Student: The target is a Fido domain-containing protein from Candidatus Uhrbacteria.

Target sequence: MSNLWYPNFEELNEWVEFLQKDVVGTIFLPPNLNQTWITCMLRCFQLTAIHPDGQDLFQTAARLFYKIVKNHVLVDGNKRSAVICTFYFFIENHQYLLIPPEEMYLLAIEIASSPGSEFMDVMIQNLSEVFQKNTKFSL

Starting nanobody: QVQLVESGGGLVQAGDSLRLSCAASGRTYLILMLGWFRQAPGKERERVASIRWSGGRTDYADSVKGRFTISRDNAKRTLYLQMNTLKPEDTAVYYCAAAAIGGGEYWGQGTQVTVSS

Tutor: All structures and binding outcomes here are computed predictions, not measurements.

Student: Numbering each chain sequentially, what does p.Arg57Lys + p.Ile101Val do to the binder?

Tutor: Arg57 in CDR2 rests against target Trp5 and forms a salt bridge with Glu92, while Ile101 in CDR3 contacts target Phe87 and Pro101. The pair is predicted to weaken binding greatly, so the starting design remains the incumbent. No reliable bound structure emerges. Both substitutions are conservative, but shorter side chains may not reach their partners.

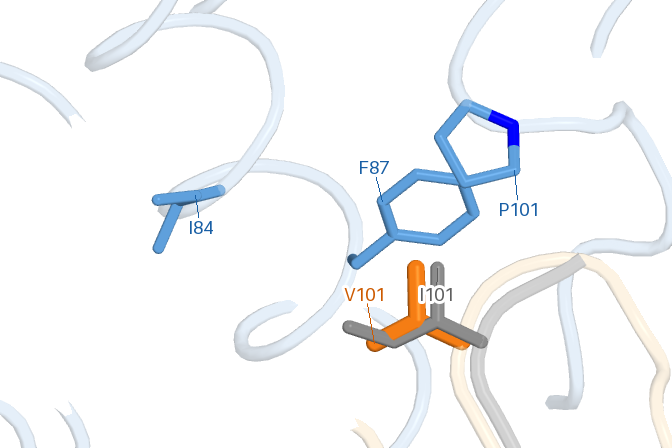
The p.Ile101Val site near target Phe87 and Pro101, with the old side chain gray, the new one orange and target residues blue. Each close-up shows one of several predicted models, with close polar atoms joined by dashes; a bond that most other predictions lack is treated as absent in the text.

Student: What about p.Trp53Met + p.Gly55Asn?

Tutor: In CDR2, Trp53 lies against target Phe18, and Gly55 grazes target Glu14. Predicted affinity decreases sharply. The mutant's placement is uncertain, though losing an aromatic partner for that phenylalanine is a plausible cost.

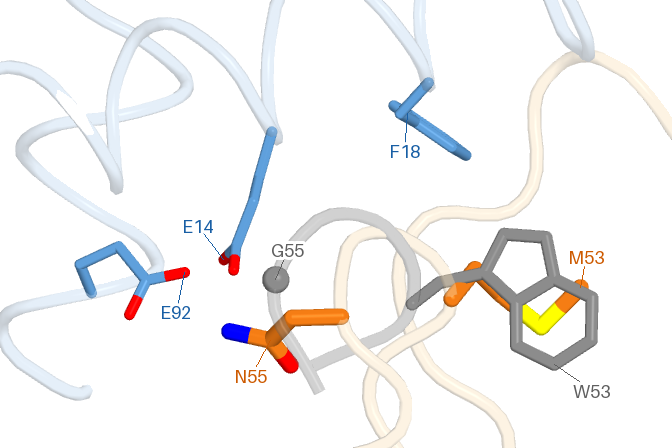
Substitutions p.Trp53Met + p.Gly55Asn, with target Glu14, Phe18 and Glu92.

Student: And p.Arg57Met + p.Gly104Met?

Tutor: Arg57 pairs with target Glu92, and Gly104 in CDR3 hydrogen-bonds through its backbone to target Tyr96. This mutant is far inferior by the score. Its contacts cannot be trusted, but methionine has no charge for a salt bridge and may crowd a site that held glycine.

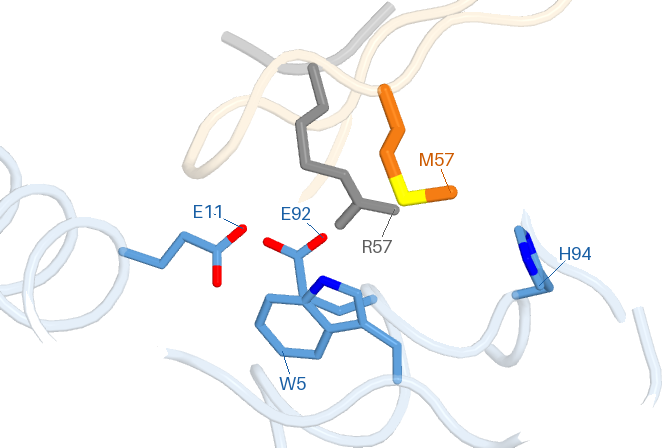
The p.Arg57Met site beside target Trp5, Glu11, Glu92 and His94.

Student: How does p.Gly102Met + p.Gly104Ile fare?

Tutor: Gly102 in CDR3 skims target Phe87 and the stretch from Leu97 to Pro101, while Gly104 bonds to target Tyr96. The substitutions are predicted to impair binding, and no dependable complex results. The loop may need glycine's small size or flexibility to lie along the target.

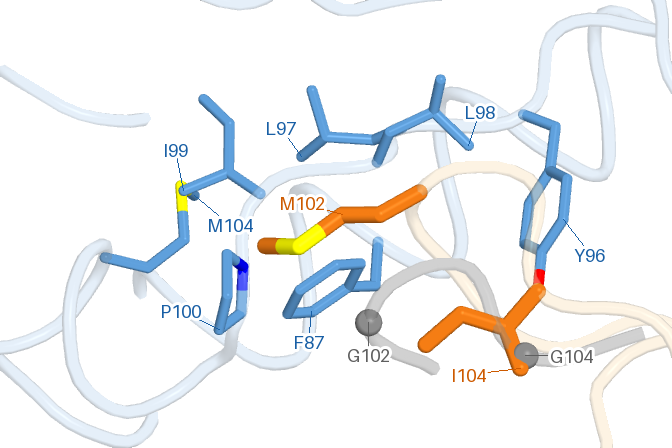
Substitutions p.Gly102Met + p.Gly104Ile overlaid on the incumbent's pose, near target Phe87 and Tyr96 through Pro100.

Student: What happens with p.Met33Val + p.Gly102Leu?

Tutor: Met33 in CDR1 touches target Ile91, Ser138 and the terminal Leu139; Gly102 lies lightly along the target around Leu98. Predicted affinity decreases steeply, leaving the binding geometry unresolved. Valine may be too short to span methionine's contacts, or leucine too bulky for the loop.

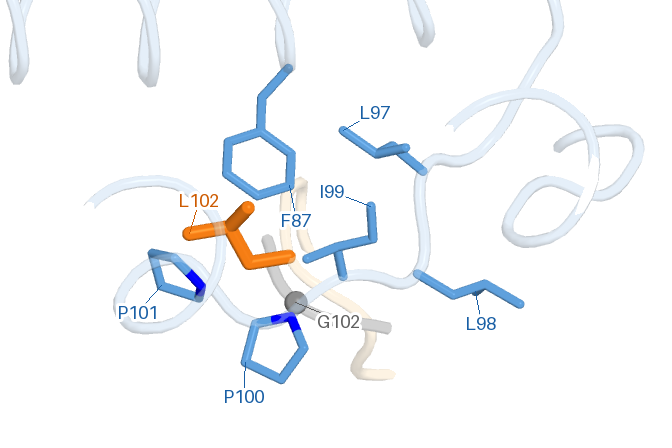
Substitution p.Gly102Leu overlaid on the incumbent's pose, with target Phe87 and Leu97 through Pro101.

Student: And p.Arg57Phe + p.Ala97Trp?

Tutor: Arg57 meets target Trp5 and Glu92, and Ala97 in CDR3 just reaches target Leu139. The modelled interface deteriorates severely, with no credible arrangement to inspect. Either the lost charge or tryptophan's bulk could be responsible.

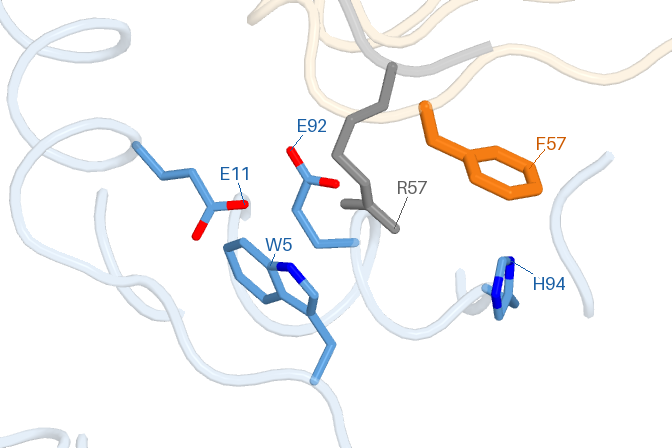
The p.Arg57Phe site among target Trp5, Glu11, Glu92 and His94.

Student: What of p.Ala98Ile + p.Gly103Phe?

Tutor: In CDR3, Ala98 brushes target Leu139, and the Gly103 backbone hydrogen-bonds to target Tyr96. This pair is predicted to weaken binding substantially. Where the mutant sits is unclear, but two larger side chains might distort the loop.

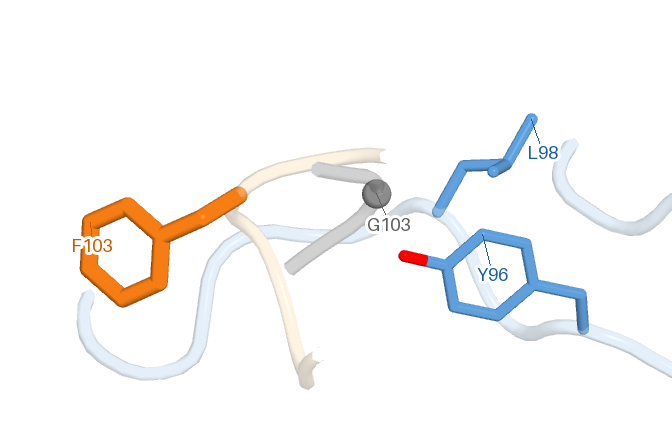
Substitution p.Gly103Phe overlaid on the incumbent's pose, beside target Tyr96 and Leu98.

Student: How about p.Gly102Ser + p.Gly103Ala + p.Gly104Ile?

Tutor: These glycines run alongside the target, the latter two bonding to its Tyr96 through their backbones. By the score, the mutant is much inferior, and it has no convincing placement. Glycine allows backbone angles that other residues resist, which may matter here.

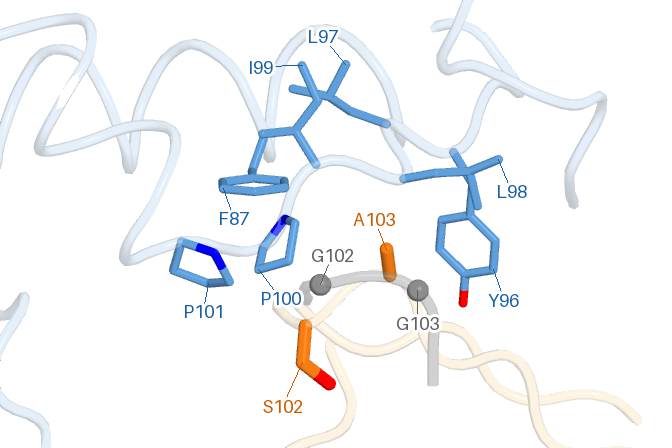
Substitutions p.Gly102Ser + p.Gly103Ala, with target Phe87 and Tyr96 through Pro101.

Student: What does p.Ala98Pro + p.Glu105Arg do?

Tutor: Ala98 grazes target Leu139, while Glu105 in CDR3 contacts target Tyr96 and forms a salt bridge with Lys136. A large decrease in predicted affinity follows. The new contacts are uncertain, but arginine could repel that lysine, and proline could disturb the binder's backbone.

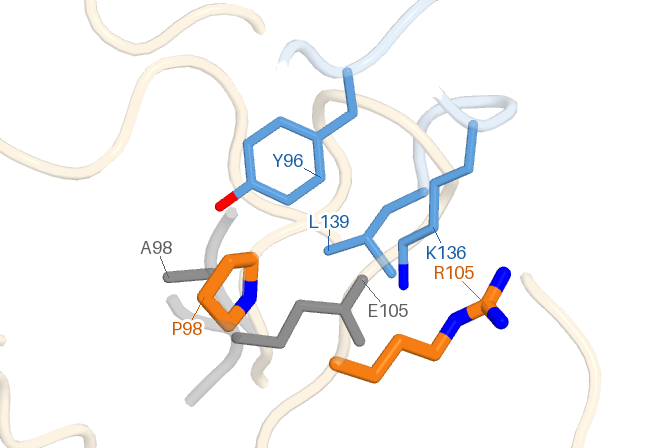
Substitutions p.Ala98Pro + p.Glu105Arg overlaid on the incumbent's pose, near target Tyr96, Lys136 and Leu139.

Student: And p.Tyr29Ser + p.Arg57Lys + p.Asp59Asn?

Tutor: Tyr29 in CDR1 lies against target Asp22, Val24 and Gly25. In CDR2, Arg57 meets target Trp5 and Glu92, and Asp59 brushes target His94. The combination is predicted to impair binding severely, so the starting design is still the incumbent. Without a reliable structure, lost aromatic packing and lysine's more limited hydrogen bonding are only candidate explanations.

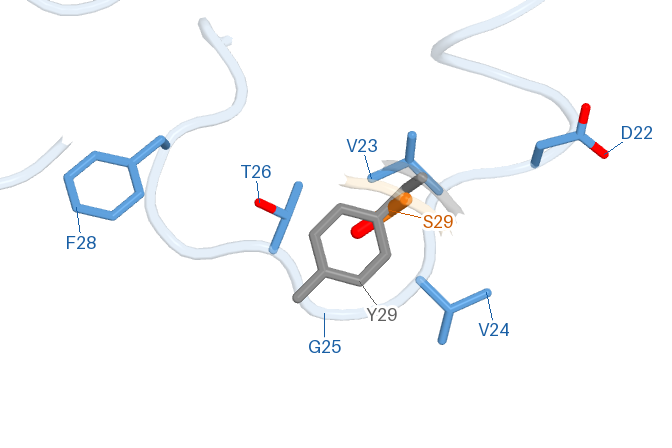
The p.Tyr29Ser site beside target Asp22 through Thr26 and Phe28.

Student: What happens with p.Ser54Pro + p.Gly55Ser?

Tutor: Ser54 in CDR2 contacts target Phe18 and Tyr88, and Gly55 just reaches target Glu14. The modelled interface improves, making this mutant the incumbent. Pro54 keeps both aromatic contacts and adds target Trp15, while Ser55 hydrogen-bonds to target Glu92. Elsewhere, binder Leu32 and Arg52 gain packing against target Phe87 and Ile91 respectively, and binder Arg72 forms a salt bridge with target Glu14. Proline's nonpolar ring probably suits the aromatic patch, though either substitution could drive the gain.

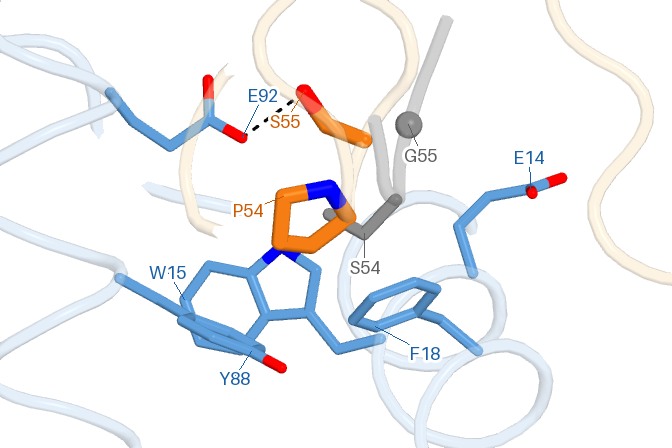
Substitutions p.Ser54Pro + p.Gly55Ser, with target Trp15, Phe18, Tyr88 and Glu92.

Student: How does p.Tyr29Phe + p.Met33Gln fare on that background?

Tutor: Tyr29 now touches target Asp22 and Thr26, and Met33 touches target Ile91 and Leu139. Predicted affinity increases, and both substitutions carry forward. Binder Phe29 settles against target Leu29. Gln33 keeps methionine's contacts and adds a hydrogen bond to the backbone of target Leu139, while binder Arg52 and Ser55 each gain one with target Glu92. Glutamine may help by offering a polar tip at similar length, but its effect is not isolated.

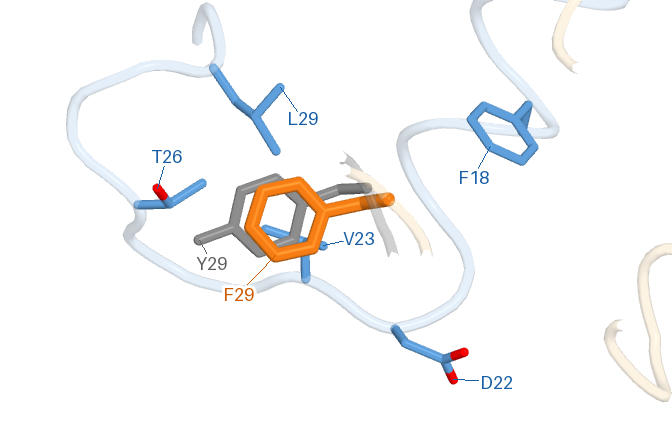
The p.Tyr29Phe site near target Asp22, Val23, Thr26 and Leu29.

Student: What about p.Asp59Asn + p.Ala100Gly?

Tutor: Asp59 skims target His94, and the backbone of Ala100 in CDR3 bonds to target Tyr96. The mutant is far inferior to the incumbent by the score. Gly100 keeps that bond, and Asn59 gains one to the backbone of target Leu139, but binder Gln33 and Ala99 stop packing against that leucine. A more flexible CDR3 might loosen this region, although the contacts hardly explain so large a drop.

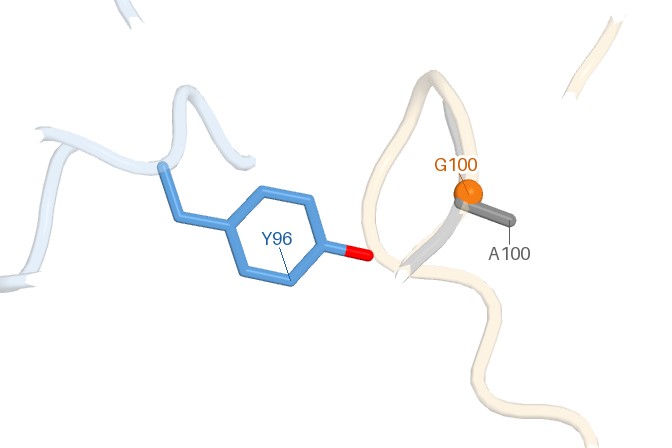
The p.Ala100Gly site beside target Tyr96.

Student: And p.Ser55Ile + p.Glu105Tyr?

Tutor: Ser55 makes two hydrogen bonds to target Glu92; Glu105 contacts target Tyr96 and pairs with Lys136. These substitutions are predicted to weaken binding greatly, so the incumbent stays. Ile55 meets target Trp5, Glu11, Trp15 and Glu92, and Tyr105 meets target Tyr96, Lys136 and Leu139. Both positions trade polar bonds for packing, probably a poor exchange beside charged residues, even though binder Arg52 gains a salt bridge to target Glu92.

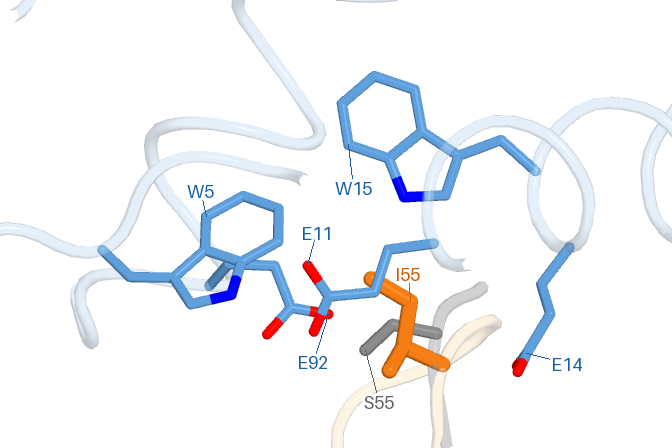
The p.Ser55Ile site among target Trp5, Glu11, Trp15 and Glu92.

Student: What does p.Leu32Gln + p.Ala99Gly do?

Tutor: Leu32 in CDR1 nestles among target Phe87, Tyr88, Ile91 and Tyr96, and Ala99 in CDR3 contacts target Tyr96 and Leu139. The modelled interface deteriorates markedly, and neither substitution is kept. Gln32 bonds to the backbone of target Phe87 but packs only against Ile91, while Gly99 scarcely reaches alanine's partners. Binder Arg72 also loses its salt bridge. The likely cost is poorer coverage of a hydrophobic surface.

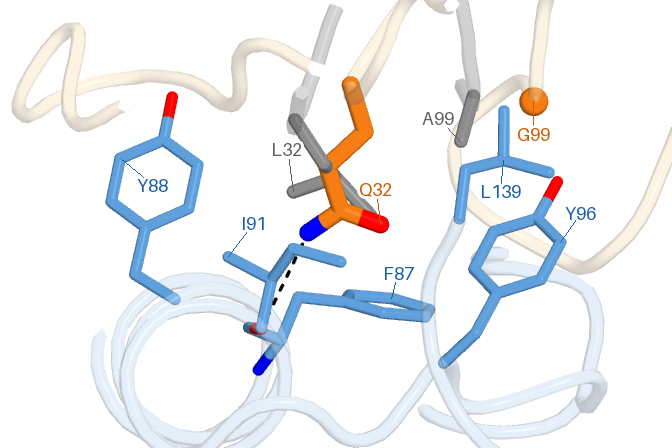
Substitutions p.Leu32Gln + p.Ala99Gly, with target Phe87, Tyr88, Ile91, Tyr96 and Leu139.

Student: How about p.Arg52Ile + p.Ala99Val + p.Ile101Met?

Tutor: Arg52 in CDR2 lies against target Ile91 and Glu92, hydrogen-bonding to the latter's backbone and to His94. Ala99 contacts target Tyr96 and Leu139, and Ile101 contacts target Phe87 and Pro101. Predicted affinity increases greatly, and this mutant becomes the incumbent.

All three positions keep their packing partners, although Ile52 lacks arginine's hydrogen bonds. Binder Arg27 gains a salt bridge with target Glu102, and binder Leu30 and Arg57 gain contacts with target Pro101 and Glu11 respectively. A few contacts disappear, including binder Leu32 with target Tyr96 and binder Pro54 with target Trp15. The new nonpolar side chains may fit more snugly, but none can be credited alone.

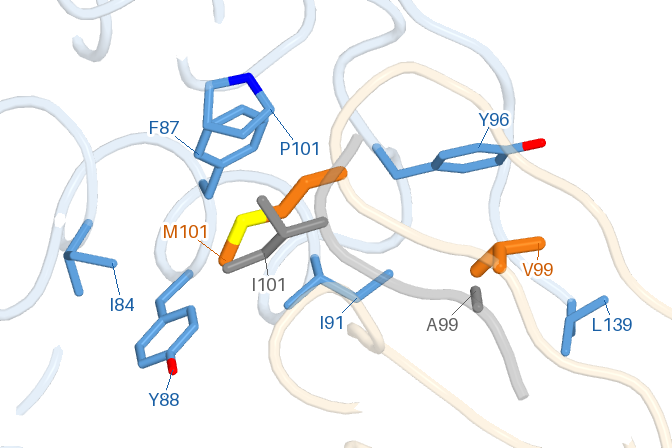
Substitutions p.Ala99Val + p.Ile101Met, with target Phe87, Tyr96, Pro101 and Leu139.

Student: Which design is best overall?

Tutor: This incumbent, which is far superior to the start by the score and has a confidently modelled interface. It carries p.Tyr29Phe + p.Met33Gln + p.Arg52Ile + p.Ser54Pro + p.Gly55Ser + p.Ala99Val + p.Ile101Met.

Final sequence: QVQLVESGGGLVQAGDSLRLSCAASGRTFLILQLGWFRQAPGKERERVASIIWPSGRTDYADSVKGRFTISRDNAKRTLYLQMNTLKPEDTAVYYCAAVAMGGGEYWGQGTQVTVSS

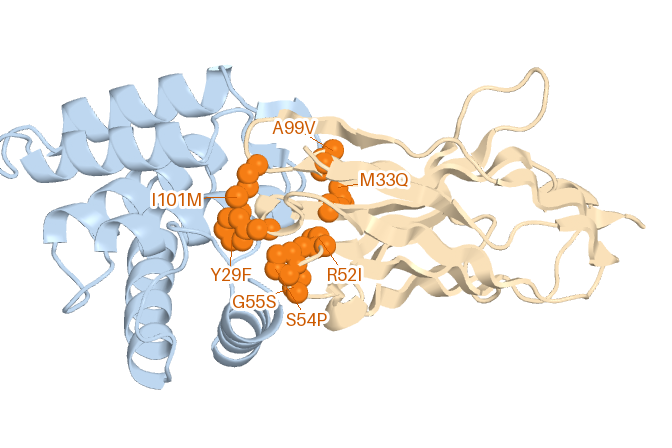
The whole final complex, with the target pale blue, the binder pale orange and side chains that differ from the start as orange spheres.

Student: So what does this target want from a binder?

Tutor: The predictions favor a hydrophobic center, with binder Leu32, Ile52, Val99 and Met101 covering target Phe87, Tyr88, Ile91, Tyr96, Pro101 and Leu139. Alongside, binder Trp53 and Pro54 meet target Phe18, and binder Phe29 ends up against target Val23 and Thr26.

Around that center, they favor matched polar groups: binder Gln33 for the backbone of target Leu139, a small hydrogen-bond donor at 55 for target Glu92, arginine at 57 for target Glu11, Glu14 and Glu92, and an acid at 105 for target Lys136. They also favor keeping binder glycines 102 to 104, the first of which bonds backbone to backbone with target Leu97 and Ile99 in the final model.

They disfavor enlarging those glycines, replacing binder Arg57, trading polar bonds for bulk at 55 and 105, or thinning the nonpolar packing at 32 and 99. Since every mutant combines substitutions, each preference for a single position remains an inference.